# Shaping a nanobody against an HPt domain

A histidine stands out on the helical surface of the target, the HPt domain-containing protein from Marinilabiliales bacterium. Domains of this family typically relay phosphoryl groups through a conserved histidine.

Target sequence: MKLINDQSFNESFSYFDKEIVVEIIDIFLNEYEERLSTIKKSIDELDFQNLKFHAHSLKGVVANFSAPKVQDIAKQLENKGTDSINENLHEDFQELDKLVRTMVDEISVLRENYV

Starting nanobody: EVQLVESGGGLVQPGGSLRLSCAASGFTLIYYVDAWFRQAPGKEREGVSGIDSDEGYTYYADSVKGRFTISSDNAKNTVYLQMNSLRPEDTAVYYCARSPFGFSVGSKRQKIDYWGKGTLVTVSS

Predicted complex (target, then binder):
Amino acid sequence: MKLINDQSFNESFSYFDKEIVVEIIDIFLNEYEERLSTIKKSIDELDFQNLKFHAHSLKGVVANFSAPKVQDIAKQLENKGTDSINENLHEDFQELDKLVRTMVDEISVLRENYV
Amino acid sequence: EVQLVESGGGLVQPGGSLRLSCAASGFTLIYYVDAWFRQAPGKEREGVSGIDSDEGYTYYADSVKGRFTISSDNAKNTVYLQMNSLRPEDTAVYYCARSPFGFSVGSKRQKIDYWGKGTLVTVSS
């Protein structure tokens, strides 16, 4: 399953030096597990304010990597946080976790175009 | 070329107001967070307020809540910090910064964050 649109990815980063693009990628590669853990903790605690905030943040970061399906599931969790909806939160998180990890694999390959 | 340019600093009496502006140019990011930081002499730089490029989520340090307001004008690619009820402890160089990551950022973001040169705010009688 191809999550990242390579053309859009390259356009988003077109004005950055390749070294800076690598740094942006590496920061996400180093922090995505903590981002996922924070969202899961918000769901486990039914902390809808933090769910909204952290899902929104992840959605924004993912937009820069041009992965619309990951954006969509993050937005769904953001919306449930906004509306305090306690339905299928763990199922949505499992989908988010799966898609983020797939995107991480794709980013790791794309990274090699910038080294 | 990416640039952030702050303006609006100056000397003001306690209880007064200032409005800082940060004009951004040359950015192609879809998502970013703009933030104001300040650094007083002999102190570490501290976060003051932030606003993201999507839906306008905002953050304020406890020391400025109710006195400072962050806002943005996307048409002008400019972020503002309205500072009211200023106190001598607000004296600092104020910097704007833009980051492609949100406020839950890991340790390596500092190399990729863009910073302005700063604008001095002095609050004194």

All structures and binding outcomes here are computational estimates, and none has been measured. Numbering is sequential along each chain rather than by an antibody scheme. Every substitution is in the binder, and each candidate is compared with the reference, the best design so far.

## 1. What do T28F and Y31D in CDR1 do alongside G102Q in CDR3?

Result: Predicted binding is much weaker. In the reference, binder Thr28 hydrogen-bonds to the backbone of target Ser12, and binder Tyr31 rests on target Gly60 and Val61. Aspartate may suit that nonpolar patch poorly, but the candidate has no reliable pose to inspect.

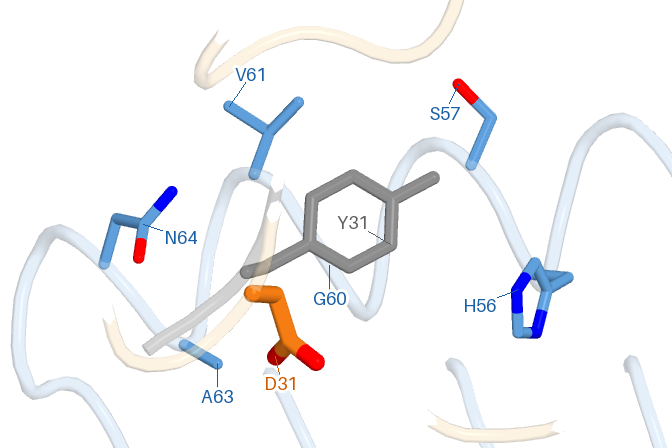
Y31D near target Gly60, Val61 and Asn64, with the old side chain gray, the new one orange and target residues blue. The close-ups each come from a single predicted structure, whose polar contacts are dashed; the text follows the consensus of the predictions, so the two can differ.

## 2. How do I30F in CDR1 and F103Y in CDR3 fare?

Result: Predicted binding is essentially unchanged. Binder Phe30 keeps isoleucine's contacts with target Ala63 and Asn64 and adds Ser12, while binder Tyr103 reaches target Phe53. The extra contacts bring no evident benefit.

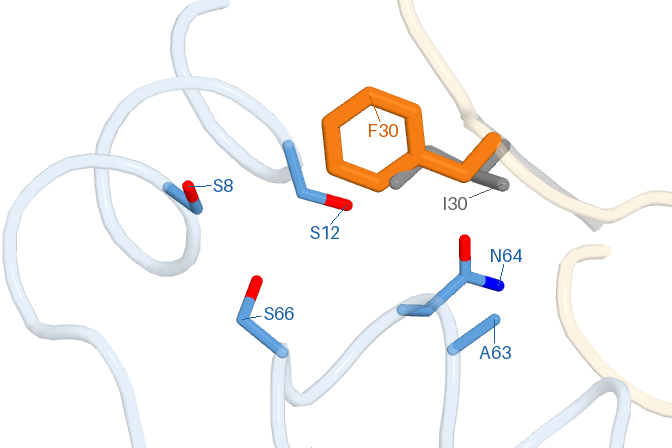
I30F beside target Ser12, Ala63 and Asn64.

## 3. What follows from I30L and Y31F in CDR1, with K108R in CDR3?

Result: The predicted effect is neutral. Binder Leu30 gives up target Ala63, and binder Arg108 only grazes the target. Binder Phe31 still covers target Gly60 and Val61, suggesting that the ring matters more than its hydroxyl.

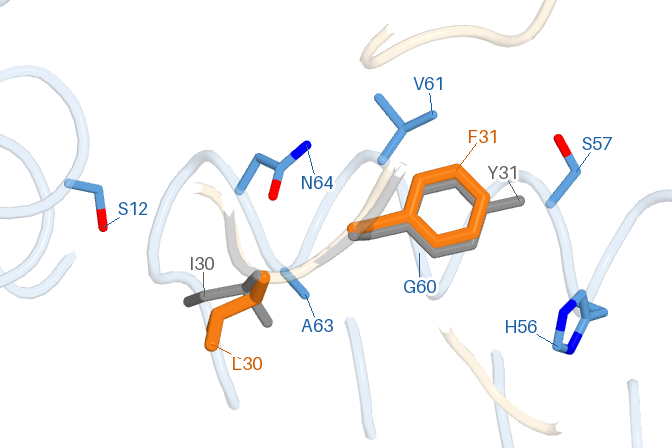
Y31F and I30L near target Gly60, Val61, Ala63 and Asn64.

## 4. What does Y31T in CDR1 do alone?

Result: It is expected to reduce affinity. Binder Thr31 gains hydrogen bonds to target Asn64 and the Gly60 backbone but loses Val61. Those bonds apparently cannot replace a broad ring over the surface that glycine leaves open.

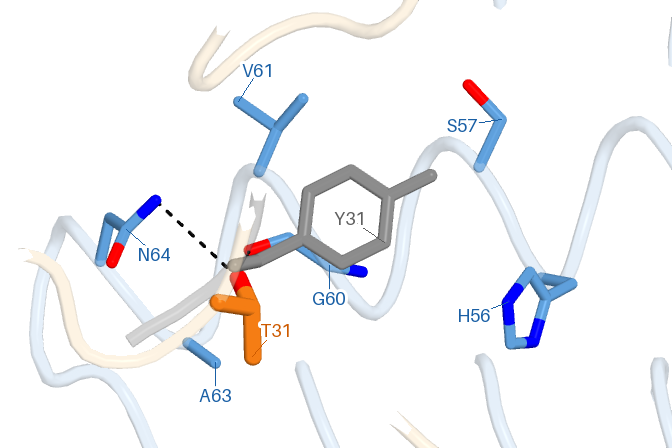
Y31T beside target Gly60, Val61 and Asn64.

## 5. How does Y57F in CDR2 compare?

Result: Predicted binding stays about level. Binder Phe57 loses the hydrogen bond to target Glu78 but still lies against Lys52, Phe53 and His56. Here too, the hydroxyl seems dispensable.

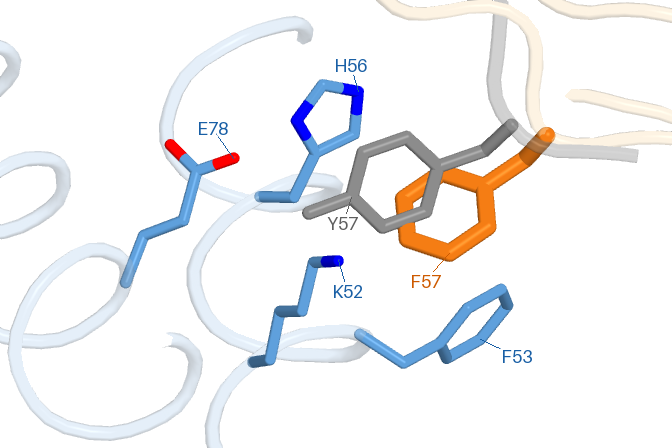
Y57F among target Lys52, Phe53, His56 and Glu78.

## 6. What happens with F27L and Y31W in CDR1?

Result: Predicted binding is stronger, and this becomes the reference. Binder Leu27 meets target Phe16, where phenylalanine had no stable contact. The larger ring of binder Trp31 extends coverage from target Gly60 and Val61 to Ser57. Either could help, and contacts also shift elsewhere: the backbone of binder Phe101 now hydrogen-bonds to target Arg35.

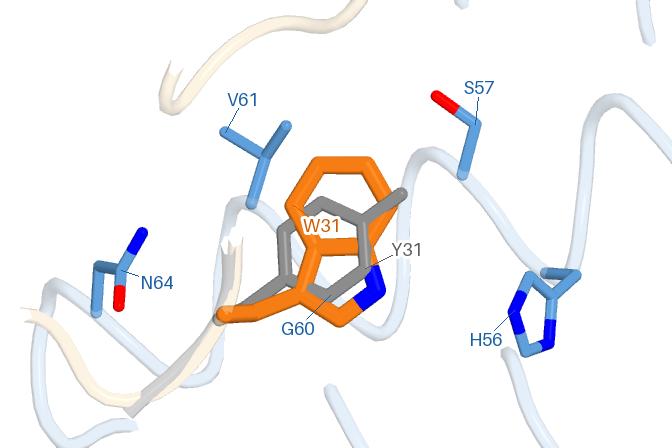
Y31W over target Ser57, Gly60 and Val61.

## 7. What is the effect of D54S in CDR2 with F101N in CDR3?

Result: The predicted effect is negative. Binder position 54 only brushes target His56 either way. Binder Phe101 contacts target Ile24, Ile27, Phe28 and Val61, whereas the smaller, polar asparagine keeps only Ile27 of these. Lost hydrophobic packing is the likely cost.

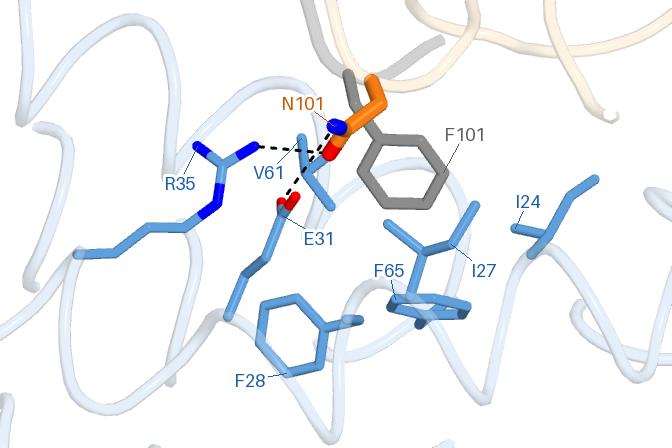
F101N facing target Ile24, Ile27, Phe28 and Val61.

## 8. How does D54S in CDR2 fare with I112P in CDR3?

Result: Predicted affinity hardly moves. Binder Pro112 keeps target Ile27 but loses Glu23 and Ile24, while binder Arg109 gains a salt bridge to target Glu31. D54S is tolerated here, which points to F101N as the previous candidate's problem.

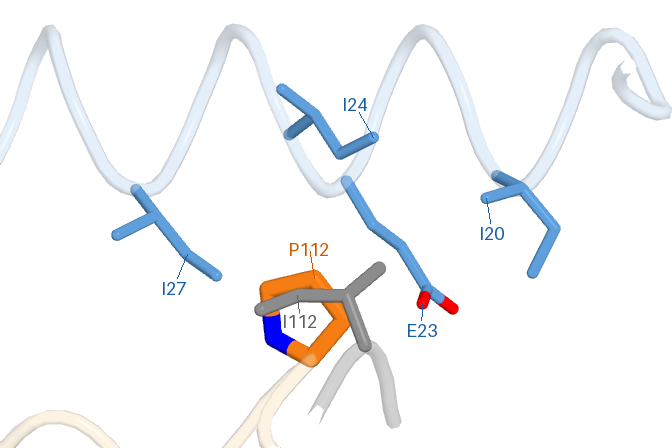
I112P near target Glu23, Ile24 and Ile27.

## 9. What comes of W31Q in CDR1 with F101Y in CDR3?

Result: The pair is computed to be highly unfavorable, and no dependable pose emerges. Glutamine removes the ring covering target Gly60 and Val61, while tyrosine may push a hydroxyl into the hydrophobic patch around target Phe28. Their effects cannot be separated.

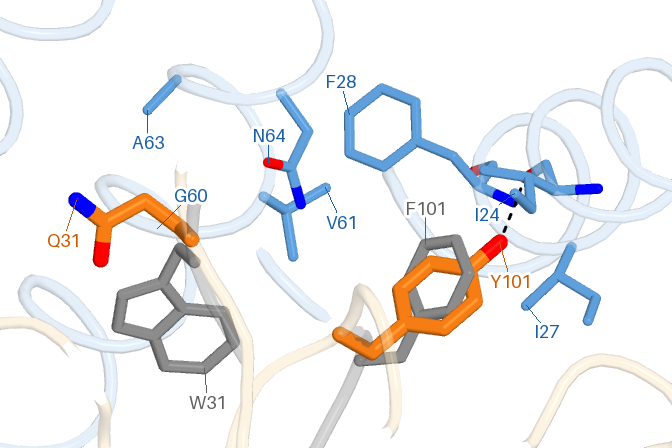
F101Y and W31Q near target Ile24, Phe28, Gly60 and Val61.

## 10. What do I30D in CDR1 and Y57Q in CDR2 do?

Result: They are expected to reduce affinity sharply. Binder Asp30 loses target Ala63, and binder Gln57 hydrogen-bonds to target His56 but leaves Lys52 and Phe53. Leu30 also lost Ala63 without apparent harm, so the new charge or the missing ring is a likelier cause.

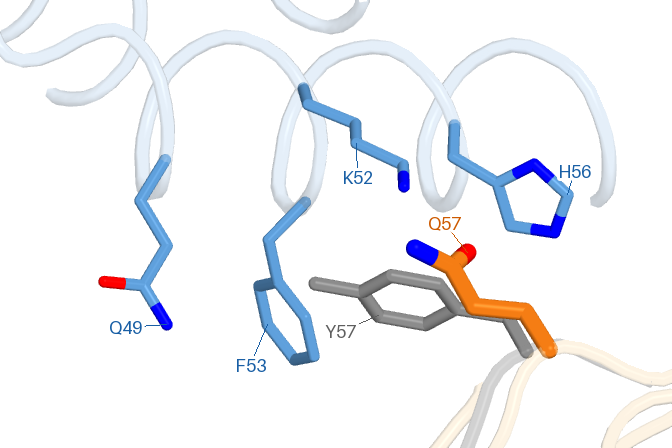
Y57Q beside target Lys52, Phe53 and His56.

## 11. How do I30Q and W31I in CDR1 compare?

Result: Predicted binding is far weaker. Binder Gln30 loses target Ala63 and the backbone hydrogen bond to Asn64. Binder Ile31 reaches target Gly60 and Asn64 but not Ser57 or Val61, hinting that a branched hydrophobe cannot stand in for a flat ring.

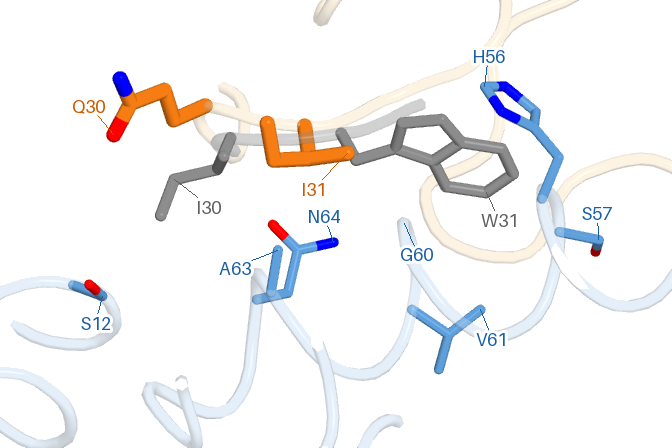
W31I and I30Q near target Gly60, Val61, Ala63 and Asn64.

## 12. What does P100F in CDR3 do alone?

Result: It is expected to enhance affinity and joins the reference. Binder Pro100 scarcely reaches target Val61 and Asn64, whereas phenylalanine settles against target Phe16. Binder Phe101 adds target Phe65, and binder Leu29 adds target Ser12 and Phe13. The ring probably helps fill a hydrophobic stretch of the interface.

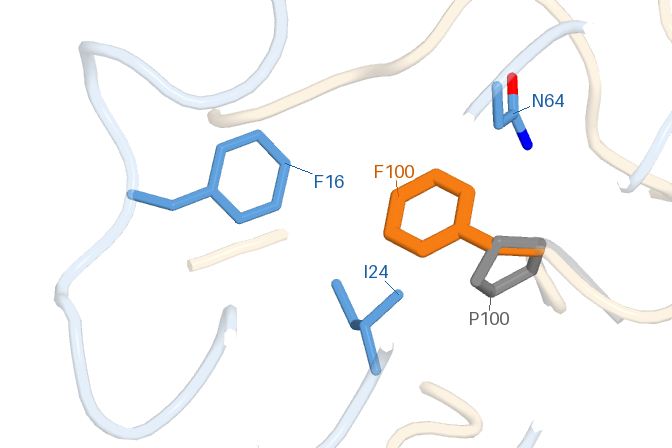
P100F among target Phe16, Ile24 and Asn64.

## 13. What follows from T28S in CDR1 with D52V in CDR2?

Result: The predicted effect is strongly negative. Binder position 28 stays in marginal contact with target Phe16. Binder Asp52 rests against target His56 and hydrogen-bonds to it, which valine's side chain cannot do, making D52V the likelier cause.

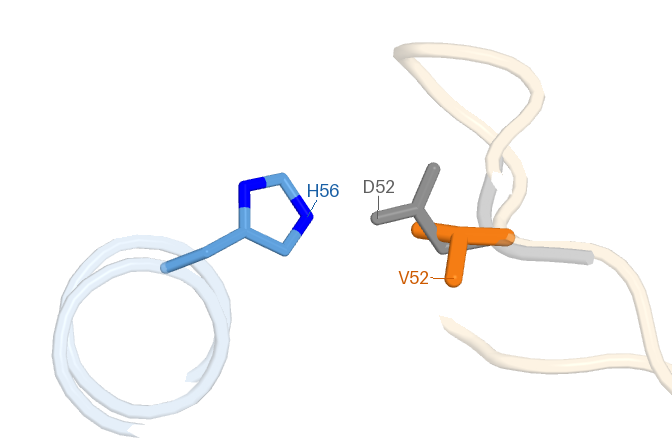
D52V beside target His56.

## 14. What happens with L29Y in CDR1 and D52I in CDR2?

Result: Predicted binding is much weaker, with no trustworthy pose. Isoleucine again removes the polar partner of target His56. Tyrosine may also crowd the space binder Leu29 occupies among target Ser12, Phe13, Phe16 and Asn64.

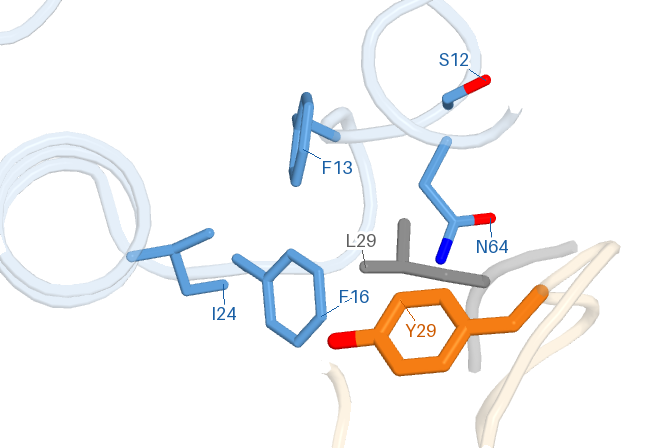
L29Y near target Ser12, Phe13, Phe16 and Asn64.

## 15. What is the effect of L29R in CDR1?

Result: It is computed to be very unfavorable. Binder Arg29 abandons leucine's contacts for target Tyr15, and binder Ile30 shifts, losing its backbone hydrogen bond to target Asn64. A long, charged side chain seems to disrupt the loop's fit against this aromatic patch.

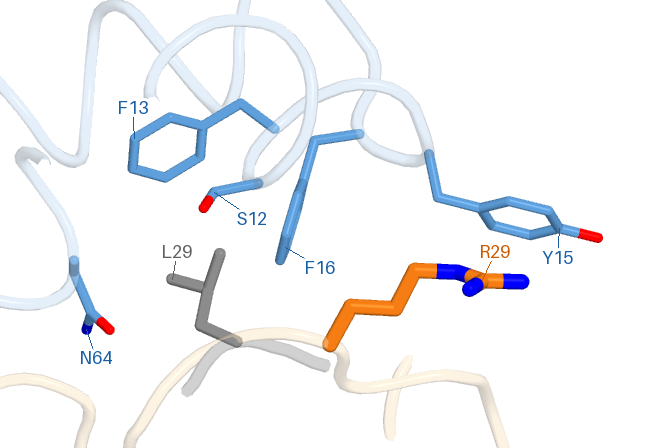
L29R near target Phe13, Tyr15, Phe16 and Asn64.

## 16. How does L29V in CDR1 fare with I112P and D113E in CDR3?

Result: The predicted effect is positive, and all three enter the reference. Binder Val29 retains only target Asn64, and binder Pro112 loses steady contact, while binder Glu113 reaches target Ile27. Binder Phe100 moves from target Phe16 to Ile24, and binder Val105 gains target Glu34 and Arg35. CDR3 may be better seated, but the contacts do not single out a cause.

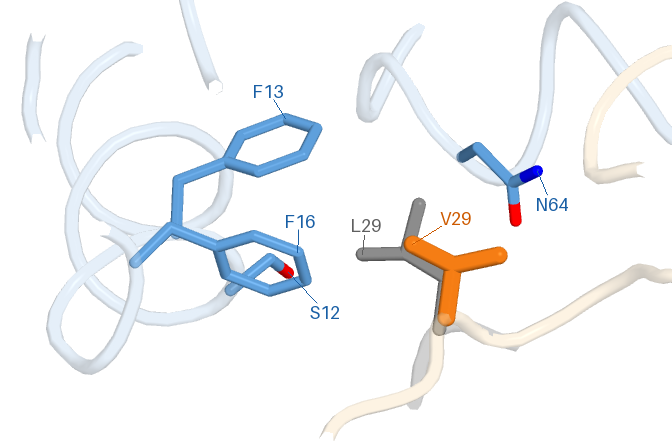
L29V near target Ser12, Phe13, Phe16 and Asn64.

## 17. What do D52A in CDR2 and V105I and G106E in CDR3 do?

Result: They are expected to reduce affinity greatly. Binder Ala52 loses the hydrogen bond to target His56, and binder Ile105 loses valine's contacts with target Glu31, Glu34 and Arg35. Binder Glu106 also brings negative charge near target Glu34. Any of these could contribute.

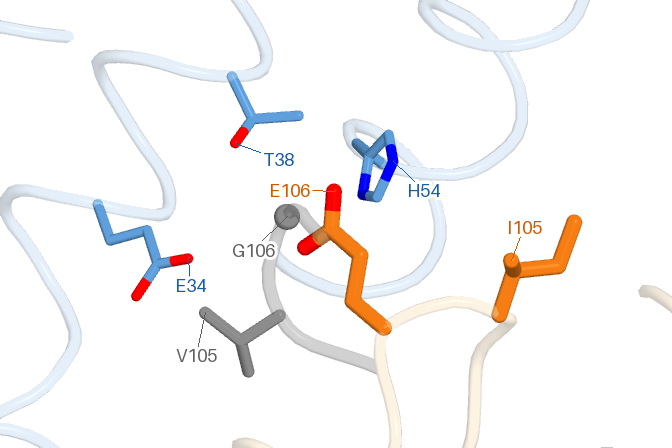
V105I and G106E near target Glu34, Thr38 and His54, with the old binder superimposed on the new pose.

## What does this target want from a binder?

Candidate 16 is the best overall, carrying F27L, L29V, Y31W, P100F, I112P and D113E. Its interface is modelled with confidence, and its predicted binding is much stronger than the starting nanobody's.

Final nanobody: EVQLVESGGGLVQPGGSLRLSCAASGLTVIWYVDAWFRQAPGKEREGVSGIDSDEGYTYYADSVKGRFTISSDNAKNTVYLQMNSLRPEDTAVYYCARSFFGFSVGSKRQKPEYWGKGTLVTVSS

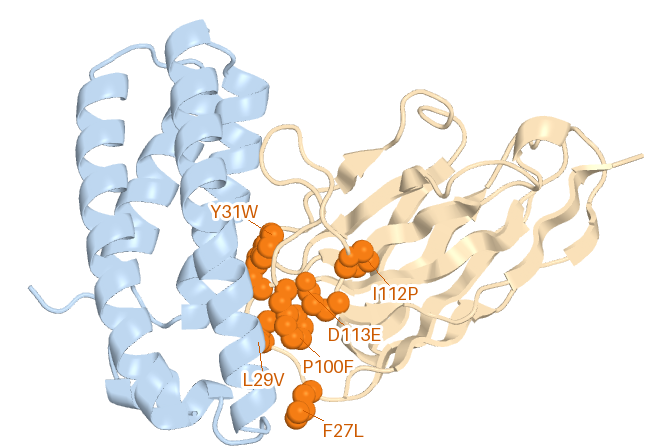
The final complex, with the target pale blue, the binder pale orange and side chains that differ from the start as orange spheres.

The predictions favor aromatic rings at binder position 31, over target Gly60 and Val61, and at binder position 57, against target Lys52 and His56. They favor phenylalanines at binder positions 100 and 101 for the hydrophobic patch that includes target Ile24, Ile27, Phe28 and Phe65. Compact nonpolar residues suit binder position 29, and hydrophobic ones suit position 30, whose backbone hydrogen-bonds to target Asn64.

The main polar anchor appears to be binder Asp52 against target His56. Every candidate that replaces it has far weaker predicted binding, although none changes it alone. The predictions also argue against arginine at binder position 29 and against trading the rings for smaller polar residues, even ones that add hydrogen bonds.